# Changes to a minibinder against serine acetyltransferase

A tryptophan projects from a helix near the start of the target sequence, with aliphatic side chains on one side and basic ones on the other. The target is serine acetyltransferase from Enterobacterales, and the binder is a helical protein of 65 residues. All structures and binding effects here are computed, not measured.

Target sequence: MLKNIGHVWREVKAAGSIKAKLVILLFRLSTIYQSSNALLKIISIPFVVLNKVINEWLFCVEIPHRTQIGFGLKIYHPHCIVVNSDVIIGANCTLRQGVTIGSVINREGHTTKSPVLGNQVELGANAILLGDITLGDNVKVGAGTVVTKSLAAGKVVVGYGARELN

Starting binder: GKREKLLDEGEELFGEIGQKAIDAALSSSPEERAKWITFFLLFIISQFLSDDELPAFMEFAKQFV

Computed backbone of the complex, before any changes:
Amino acid sequence: MLKNIGHVWREVKAAGSIKAKLVILLFRLSTIYQSSNALLKIISIPFVVLNKVINEWLFCVEIPHRTQIGFGLKIYHPHCIVVNSDVIIGANCTLRQGVTIGSVINREGHTTKSPVLGNQVELGANAILLGDITLGDNVKVGAGTVVTKSLAAGKVVVGYGARELN
Amino acid sequence: GKREKLLDEGEELFGEIGQKAIDAALSSSPEERAKWITFFLLFIISQFLSDDELPAFMEFAKQFV
Repeated sequence: MLKNIGHVWREVKAAGSIKAKLVILLFRLSTIYQSSNALLKIISIPFVVLNKVINEWLFCVEIPHRTQIGFGLKIYHPHCIVVNSDVIIGANCTLRQGVTIGSVINREGHTTKSPVLGNQVELGANAILLGDITLGDNVKVGAGTVVTKSLAAGKVVVGYGARELN
Repeated sequence: GKREKLLDEGEELFGEIGQKAIDAALSSSPEERAKWITFFLLFIISQFLSDDELPAFMEFAKQFV
């Protein structure tokens, strides 16, 4: 029988650096705050604080404790990452440095829904996902690519390549 | 491959030990509550062992299941 604790152990073990291990562990411990068990919720409060102070403020990795992320998360070079709290990310996804996943402000001044990602989505360095969009399973987003439209499962997208001027 | 099998085994083992430690921490027994300290140490130590060292440590850790 697989338990959430075992999933966390595997996720942290597989992480390639101590910084990545700490980022993932503090995030996962902070998510316990969403438990219906009052004792677990109270025990998790220090980790909600550490997810803010260590991950967000010190390491510049902003993944709020309420964010729904499936297990098997891989973060390569965990710095300058921003994920909105209402983003949903499936299992076995990969984030790299500089990734931004968030909503947009519409013309009426209201925030749209944030992106929903399936399983095994791979985000290249500085990939930007914006707005009410869905990325299907196994989507790969190239480095520096801005995605503002939904992508079907299995798609590989890249941004505009280098352009020669004069 | 060999690494994925090792991770599968570790996930199951430390998940089982960890769940028992959490269940014990939520119980009223003081002896059972101390088990979360043991699990925390097992978790941390296992994270810094190489793939060659980890199997022997997991065999040792089985006594805490």

Each mutant is made from the baseline, the best design so far. Residues belong to the binder unless assigned to the target.

## 1. L7F and G15D

In helix 1, L7 rests against target R10 and K13, while G15 grazes target I5 and G6. Bearing L7F and G15D, the binder is predicted to bind far less strongly. No reliable pose emerges. Either the larger ring or a carboxylate close to the target helix could be responsible.

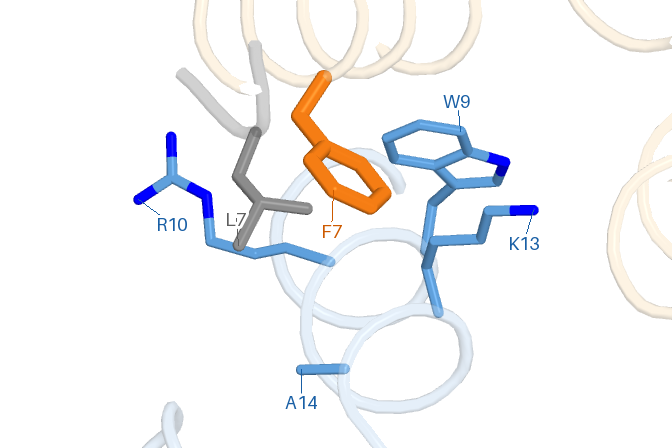
L7F is shown with the old side chain in gray, the new one in orange, and target W9, R10, K13 and A14 in blue. Here and below, any dashes link polar atoms that lie close in one sampled model; only those that persist from model to model count as bonds in the text.

## 2. L7F

L7F alone replaces the leucine beside target R10 and K13. This mutant is expected to bind about as strongly as the baseline and is not kept. F7 retains those neighbors, reaches target A14 and makes a backbone hydrogen bond to target R10. The ring appears tolerated, which implicates G15D in the previous loss.

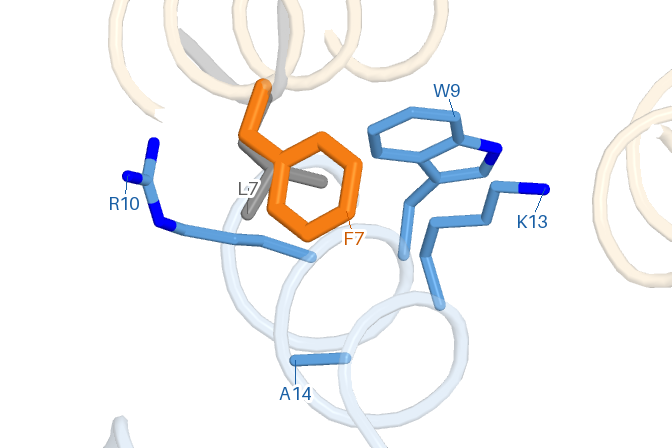
L7F is shown beside target W9, R10, K13 and A14.

## 3. L7V and L26R

L7V shortens the side chain against target R10 and K13, and L26R puts a charge where leucine meets target L39 and L40. Following these changes, the binder is predicted to bind less tightly. Its placement is uncertain. Both changes could weaken nonpolar packing, but their effects are not separated here.

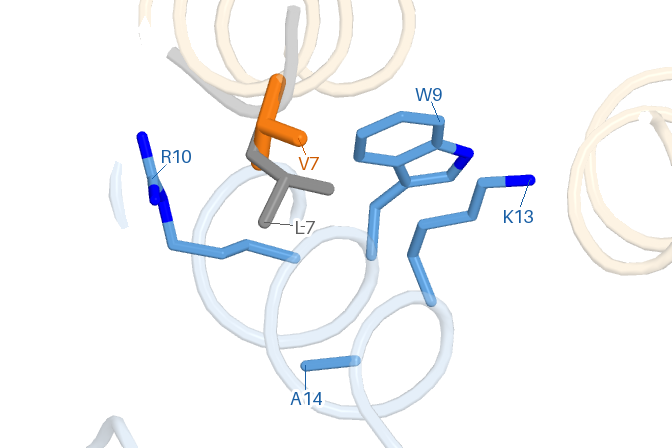
L7V is shown near target W9, R10, K13 and A14.

## 4. L7G

L7G removes the side chain that lies along target R10 and K13. The change is predicted to leave the binder less able to bind. No dependable complex is obtained. Glycine cannot cover the aliphatic stems of those basic residues, and it may also loosen helix 1.

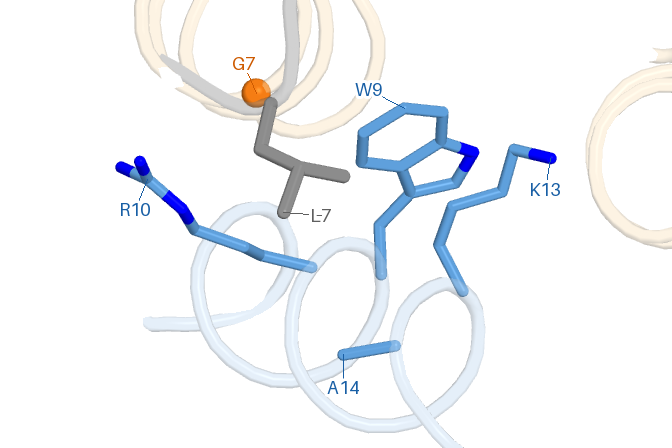
L7G is shown opposite target W9, R10, K13 and A14.

## 5. F14E and Q47Y

F14 contacts target W9, while Q47 in helix 2 touches target V12 and K13 and hydrogen bonds to the latter's backbone. In the modelled baseline, F14E and Q47Y together seem highly unfavorable to binding. The pose is unresolved. A charge against the indole and crowding by tyrosine are both plausible causes.

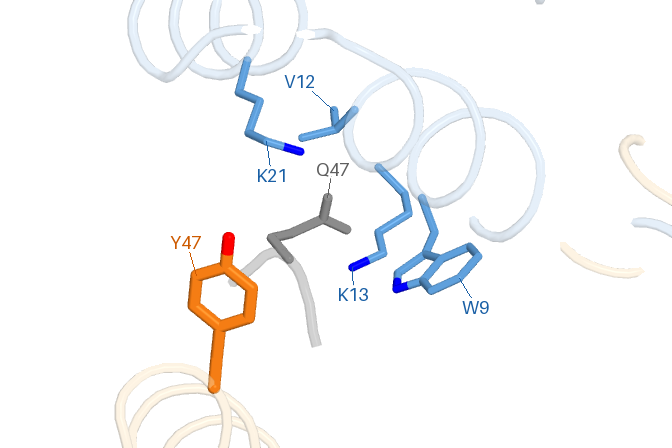
Q47Y is laid onto the earlier pose beside target W9, V12, K13 and K21.

## 6. F14V

F14V exchanges the ring against target W9 for a small branched side chain. According to the prediction, it likely diminishes binding greatly. No credible pose is found. Hydrophobicity alone seems insufficient here: valine probably falls short of the tryptophan, and its beta branching suits a helix poorly.

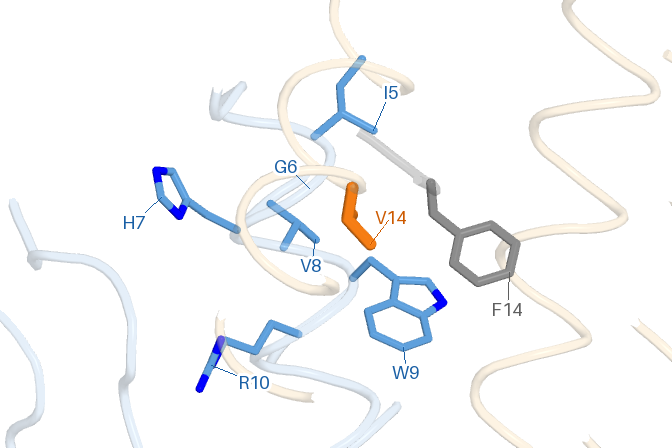
F14V is laid onto the earlier pose beside target I5 through R10.

## 7. D8K and E11L

D8 and E11 form salt bridges with target R10, and E11 also touches target G6 and hydrogen bonds to target H7. With D8K and E11L, the binder is computed to bind far less strongly. The new contacts cannot be assigned. Removing these acids and placing lysine near the target arginine probably spoils the charge match, though each change's share is unknown.

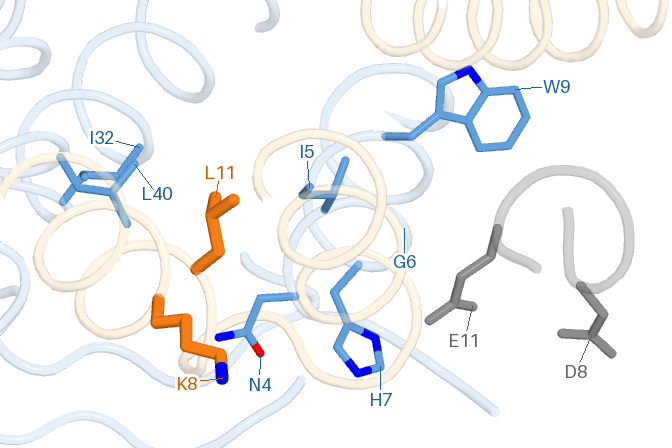
D8K and E11L are laid onto the earlier pose, with target residues including G6, H7 and W9.

## 8. L7P and Q47A

L7P replaces the leucine against target R10 and K13, and Q47A trims the glutamine against target V12 and K13. This mutant is expected to bind much more weakly. It has no trustworthy pose. Proline lacks the amide hydrogen a helix needs and may distort helix 1, but the pair does not isolate it.

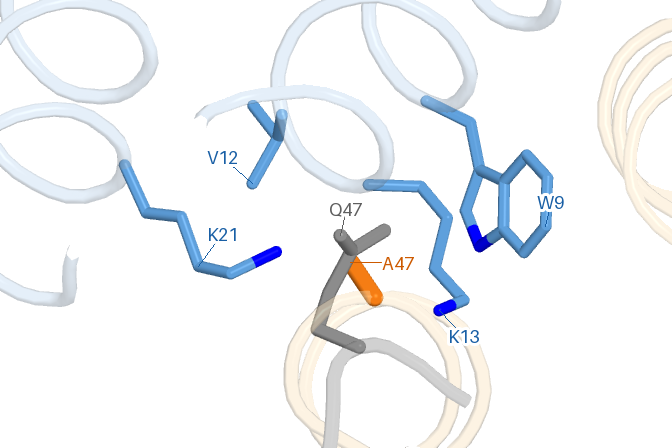
Q47A is shown beside target W9, V12, K13 and K21.

## 9. L7Y and L49M

L7 meets target R10 and K13, and loop residue L49 makes a backbone hydrogen bond to target K13. After L7Y and L49M, the binder is predicted to hold the target far less tightly. No firm contacts are available to explain this. Since phenylalanine is tolerated at position 7, the cost may lie in the tyrosine hydroxyl, the altered loop, or both.

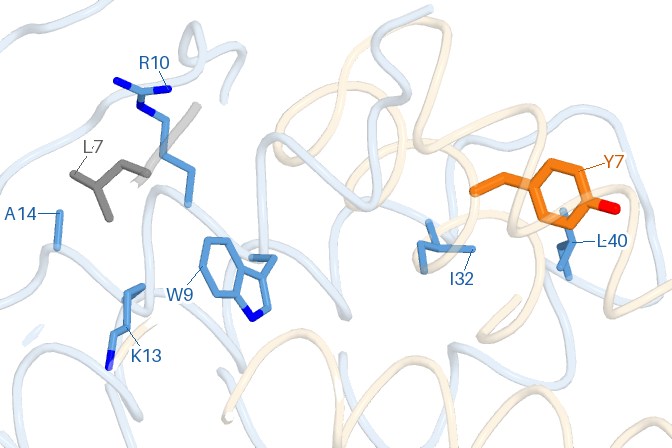
L7Y is laid onto the earlier pose, with target residues including W9, R10, K13 and A14.

## 10. L7V

L7V alone shortens the leucine spanning target R10 and K13. The change is expected to leave the binder less able to bind, so the starting design remains the baseline. V7 reaches target R10 but not K13, and E4 loses its salt bridge to target R10, although Q19 now meets target I5. As with glycine, insufficient reach is a likely explanation.

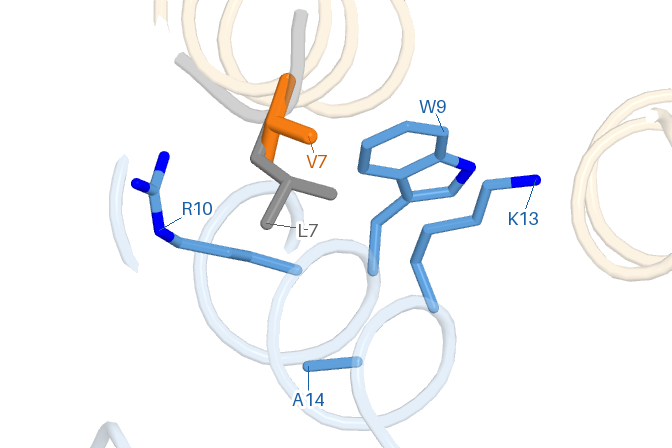
L7V is shown with target W9, R10, K13 and A14.

## 11. F43L

F43 in helix 2 sits against target W9, V12 and L25. Placed in the baseline, F43L seems favorable to predicted binding and is carried forward. L43 only brushes target W9, L7 gains contact with that tryptophan, and F39 loses target I5. A smaller side chain may let the helices settle differently, but the contacts do not clearly explain the gain.

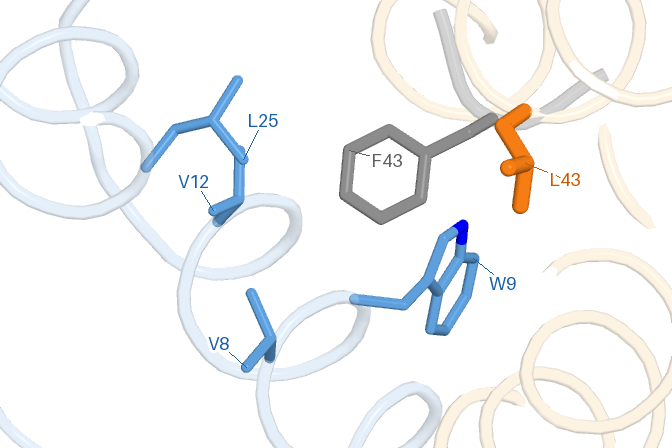
F43L is shown beside target V8, W9, V12 and L25.

## 12. I22K and F48I

In the new baseline, I22 lightly touches target L2, I5 and L40, and F48 skims target K13 and I18. By the calculation, I22K and F48I likely diminish binding sharply. The binder cannot be placed reliably. Lysine may be costly among nonpolar residues, and isoleucine may fit worse than the ring it replaces.

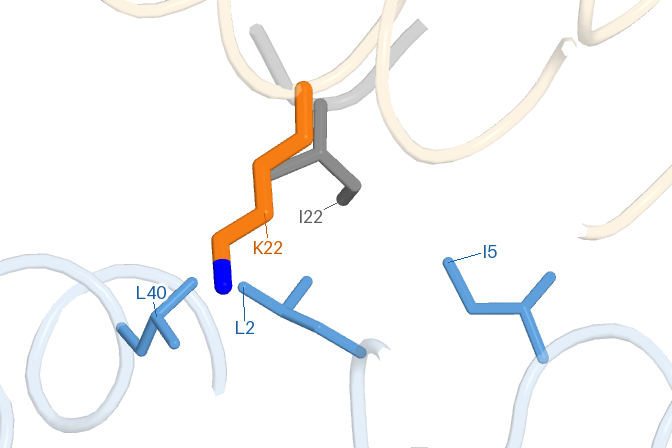
I22K is laid onto the earlier pose beside target L2, I5 and L40.

## 13. G15E

G15E adds an acidic side chain where glycine just reaches target I5 and G6. Bearing this change, the binder is predicted to bind far less strongly. No convincing pose results. Together with the G15D mutant, this suggests that the helices pass too closely here to admit a charged side chain.

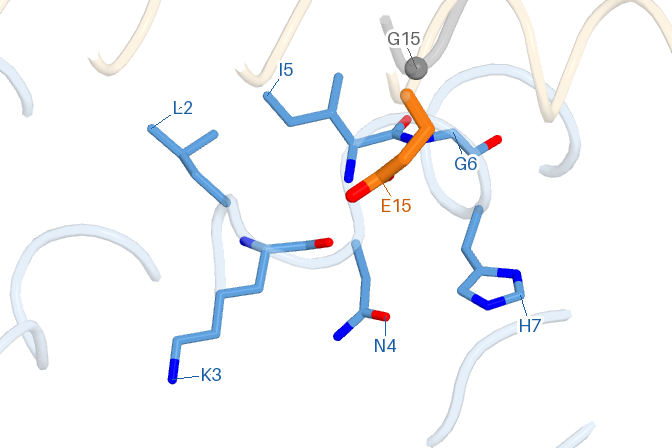
G15E is shown opposite target L2 through H7.

## 14. Q47A

Q47A shortens a glutamine that now hydrogen bonds to the backbone of target W9 and K13 and lies against target V12 and K13. The mutant is predicted to bind more strongly and becomes the baseline, with F43L retained.

A47 keeps target V12 and makes a backbone hydrogen bond to target K21. L43 gains target I5 and F48 gains target V12, while S46 loses its backbone hydrogen bond to target K13. Alanine may let helix 2 seat more closely, outweighing the lost polar bonds and a new approach of R3 to the like-charged target K13. The result also points to proline as the liability in mutant 8.

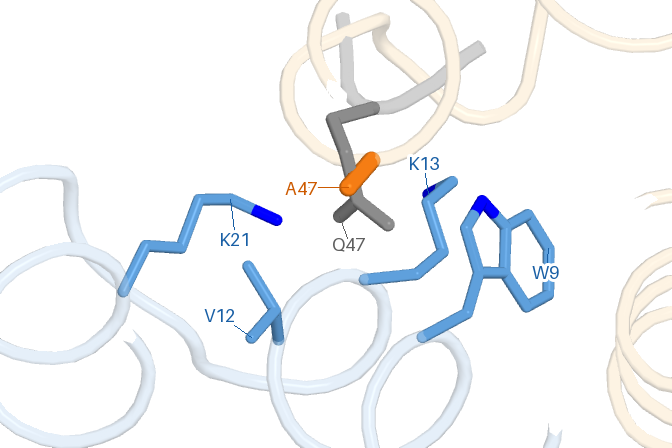
Q47A is shown with target W9, V12, K13 and K21.

## 15. E4D and F14T

E4D shortens the acid paired with target R10, and F14T replaces the ring on target W9. Following these changes, the binder is expected to bind far less tightly. Its position on the target is undetermined. Threonine is short and beta-branched like valine, which makes F14T the likelier cause, although E4D may contribute.

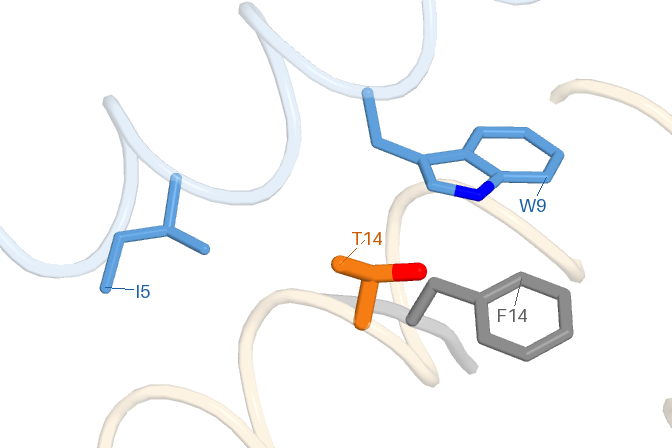
F14T is shown beside target I5 and W9.

## 16. L7I and L43F

L7 now contacts target W9, R10 and K13, and L43 contacts target I5. Together, L7I and L43F are predicted to leave the binder better able to bind, and both enter the baseline.

I7 keeps target R10 and K13, while the restored F43 covers target I5, V8 and W9, a shift from its original patch. E11 gains target W9, Q19 target I5 and L26 target L40, although the E4 salt bridge is among the contacts lost. Phenylalanine may fit better once position 47 is alanine, which would reconcile this result with mutant 11. Neither change can be credited alone.

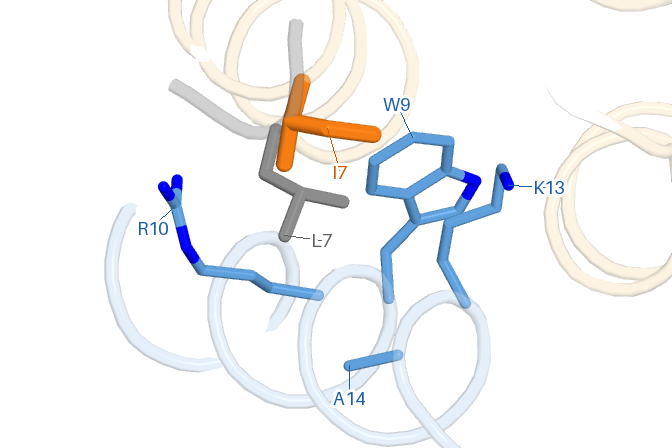
L7I is shown beside target W9, R10, K13 and A14.

## 17. F14M and D52E

F14 leans on target W9, whereas loop residue D52 has no persistent target contact. In the baseline, F14M and D52E seem to matter little for predicted binding and are not kept. M14 still meets target W9, A47 now does too, and E52 makes no lasting contact. Methionine probably supplies the nonpolar reach that valine and threonine lack.

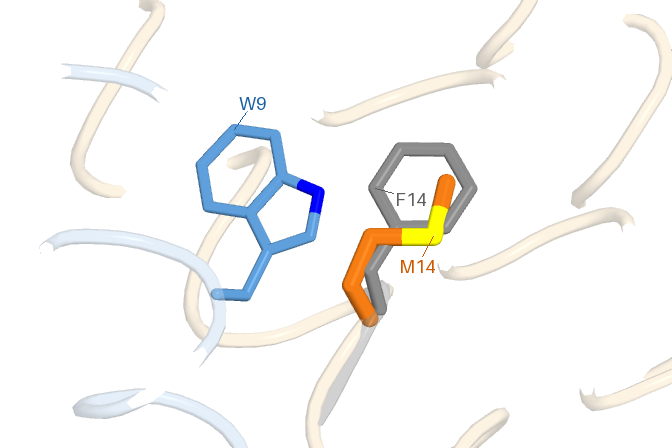
F14M is shown against target W9.

## 18. S46G

S46G removes a side chain in helix 2, where serine touches and hydrogen bonds to target W9. From the prediction, it likely has little effect on binding, and the baseline stands. G46 only grazes target W9 and K13. The target tryptophan loses E11 but gains contact with A47 and a backbone hydrogen bond with F43, which may compensate.

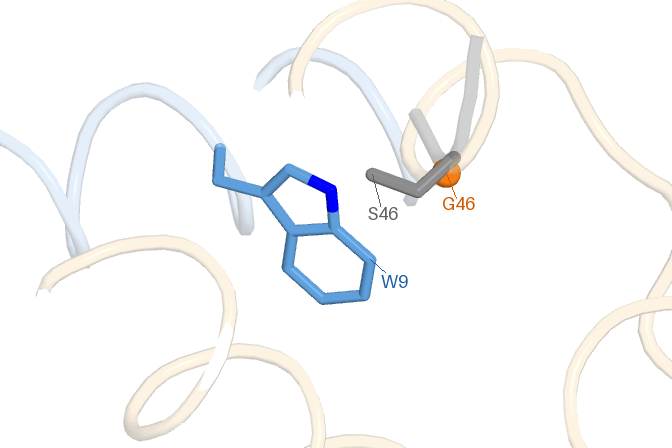
S46G is shown beside target W9.

## The resulting design and what the target favors

The best design is mutant 16, predicted to bind far more strongly than the start, with a confidently modelled interface. Because position 43 returns to phenylalanine, its net changes are L7I and Q47A.

Final binder: GKREKLIDEGEELFGEIGQKAIDAALSSSPEERAKWITFFLLFIISAFLSDDELPAFMEFAKQFV

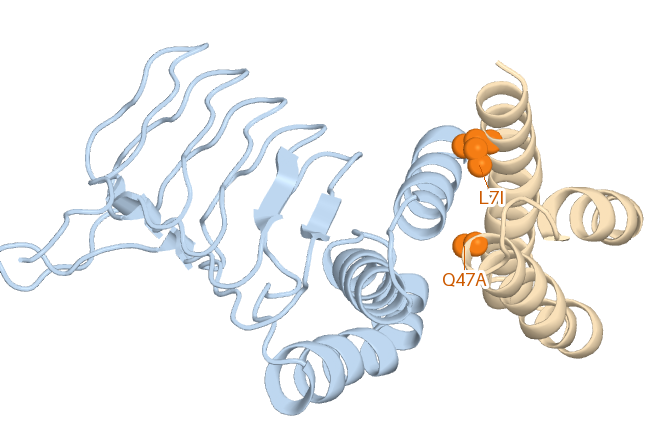
The final complex is shown with the target in pale blue, the binder in pale orange, and the changed side chains I7 and A47 as orange spheres.

The predictions favor a binder that surrounds target W9 with nonpolar side chains, here F14, F43 and L54. Position 14 appears to need the length of phenylalanine or methionine, while the preference for leucine or phenylalanine at 43 may depend on its neighbors. Alanine is favored over glutamine at 47, beside an F48 that covers target V12, I18, K21, L22 and L25. The S46 side chain seems dispensable.

Along the basic edge, the favored design pairs D8 and E11 with target R10 and D51 with target K13. Position 7 lies across these basic residues and accepts leucine, isoleucine or phenylalanine.

The predictions disfavor valine or glycine at 7, valine at 14, and an acid in place of G15. Less directly, paired changes argue against proline in helix 1, loss of the acids at 8 and 11, and positive charges at 22 and 26, which face the nonpolar target residues I5, L39 and L40.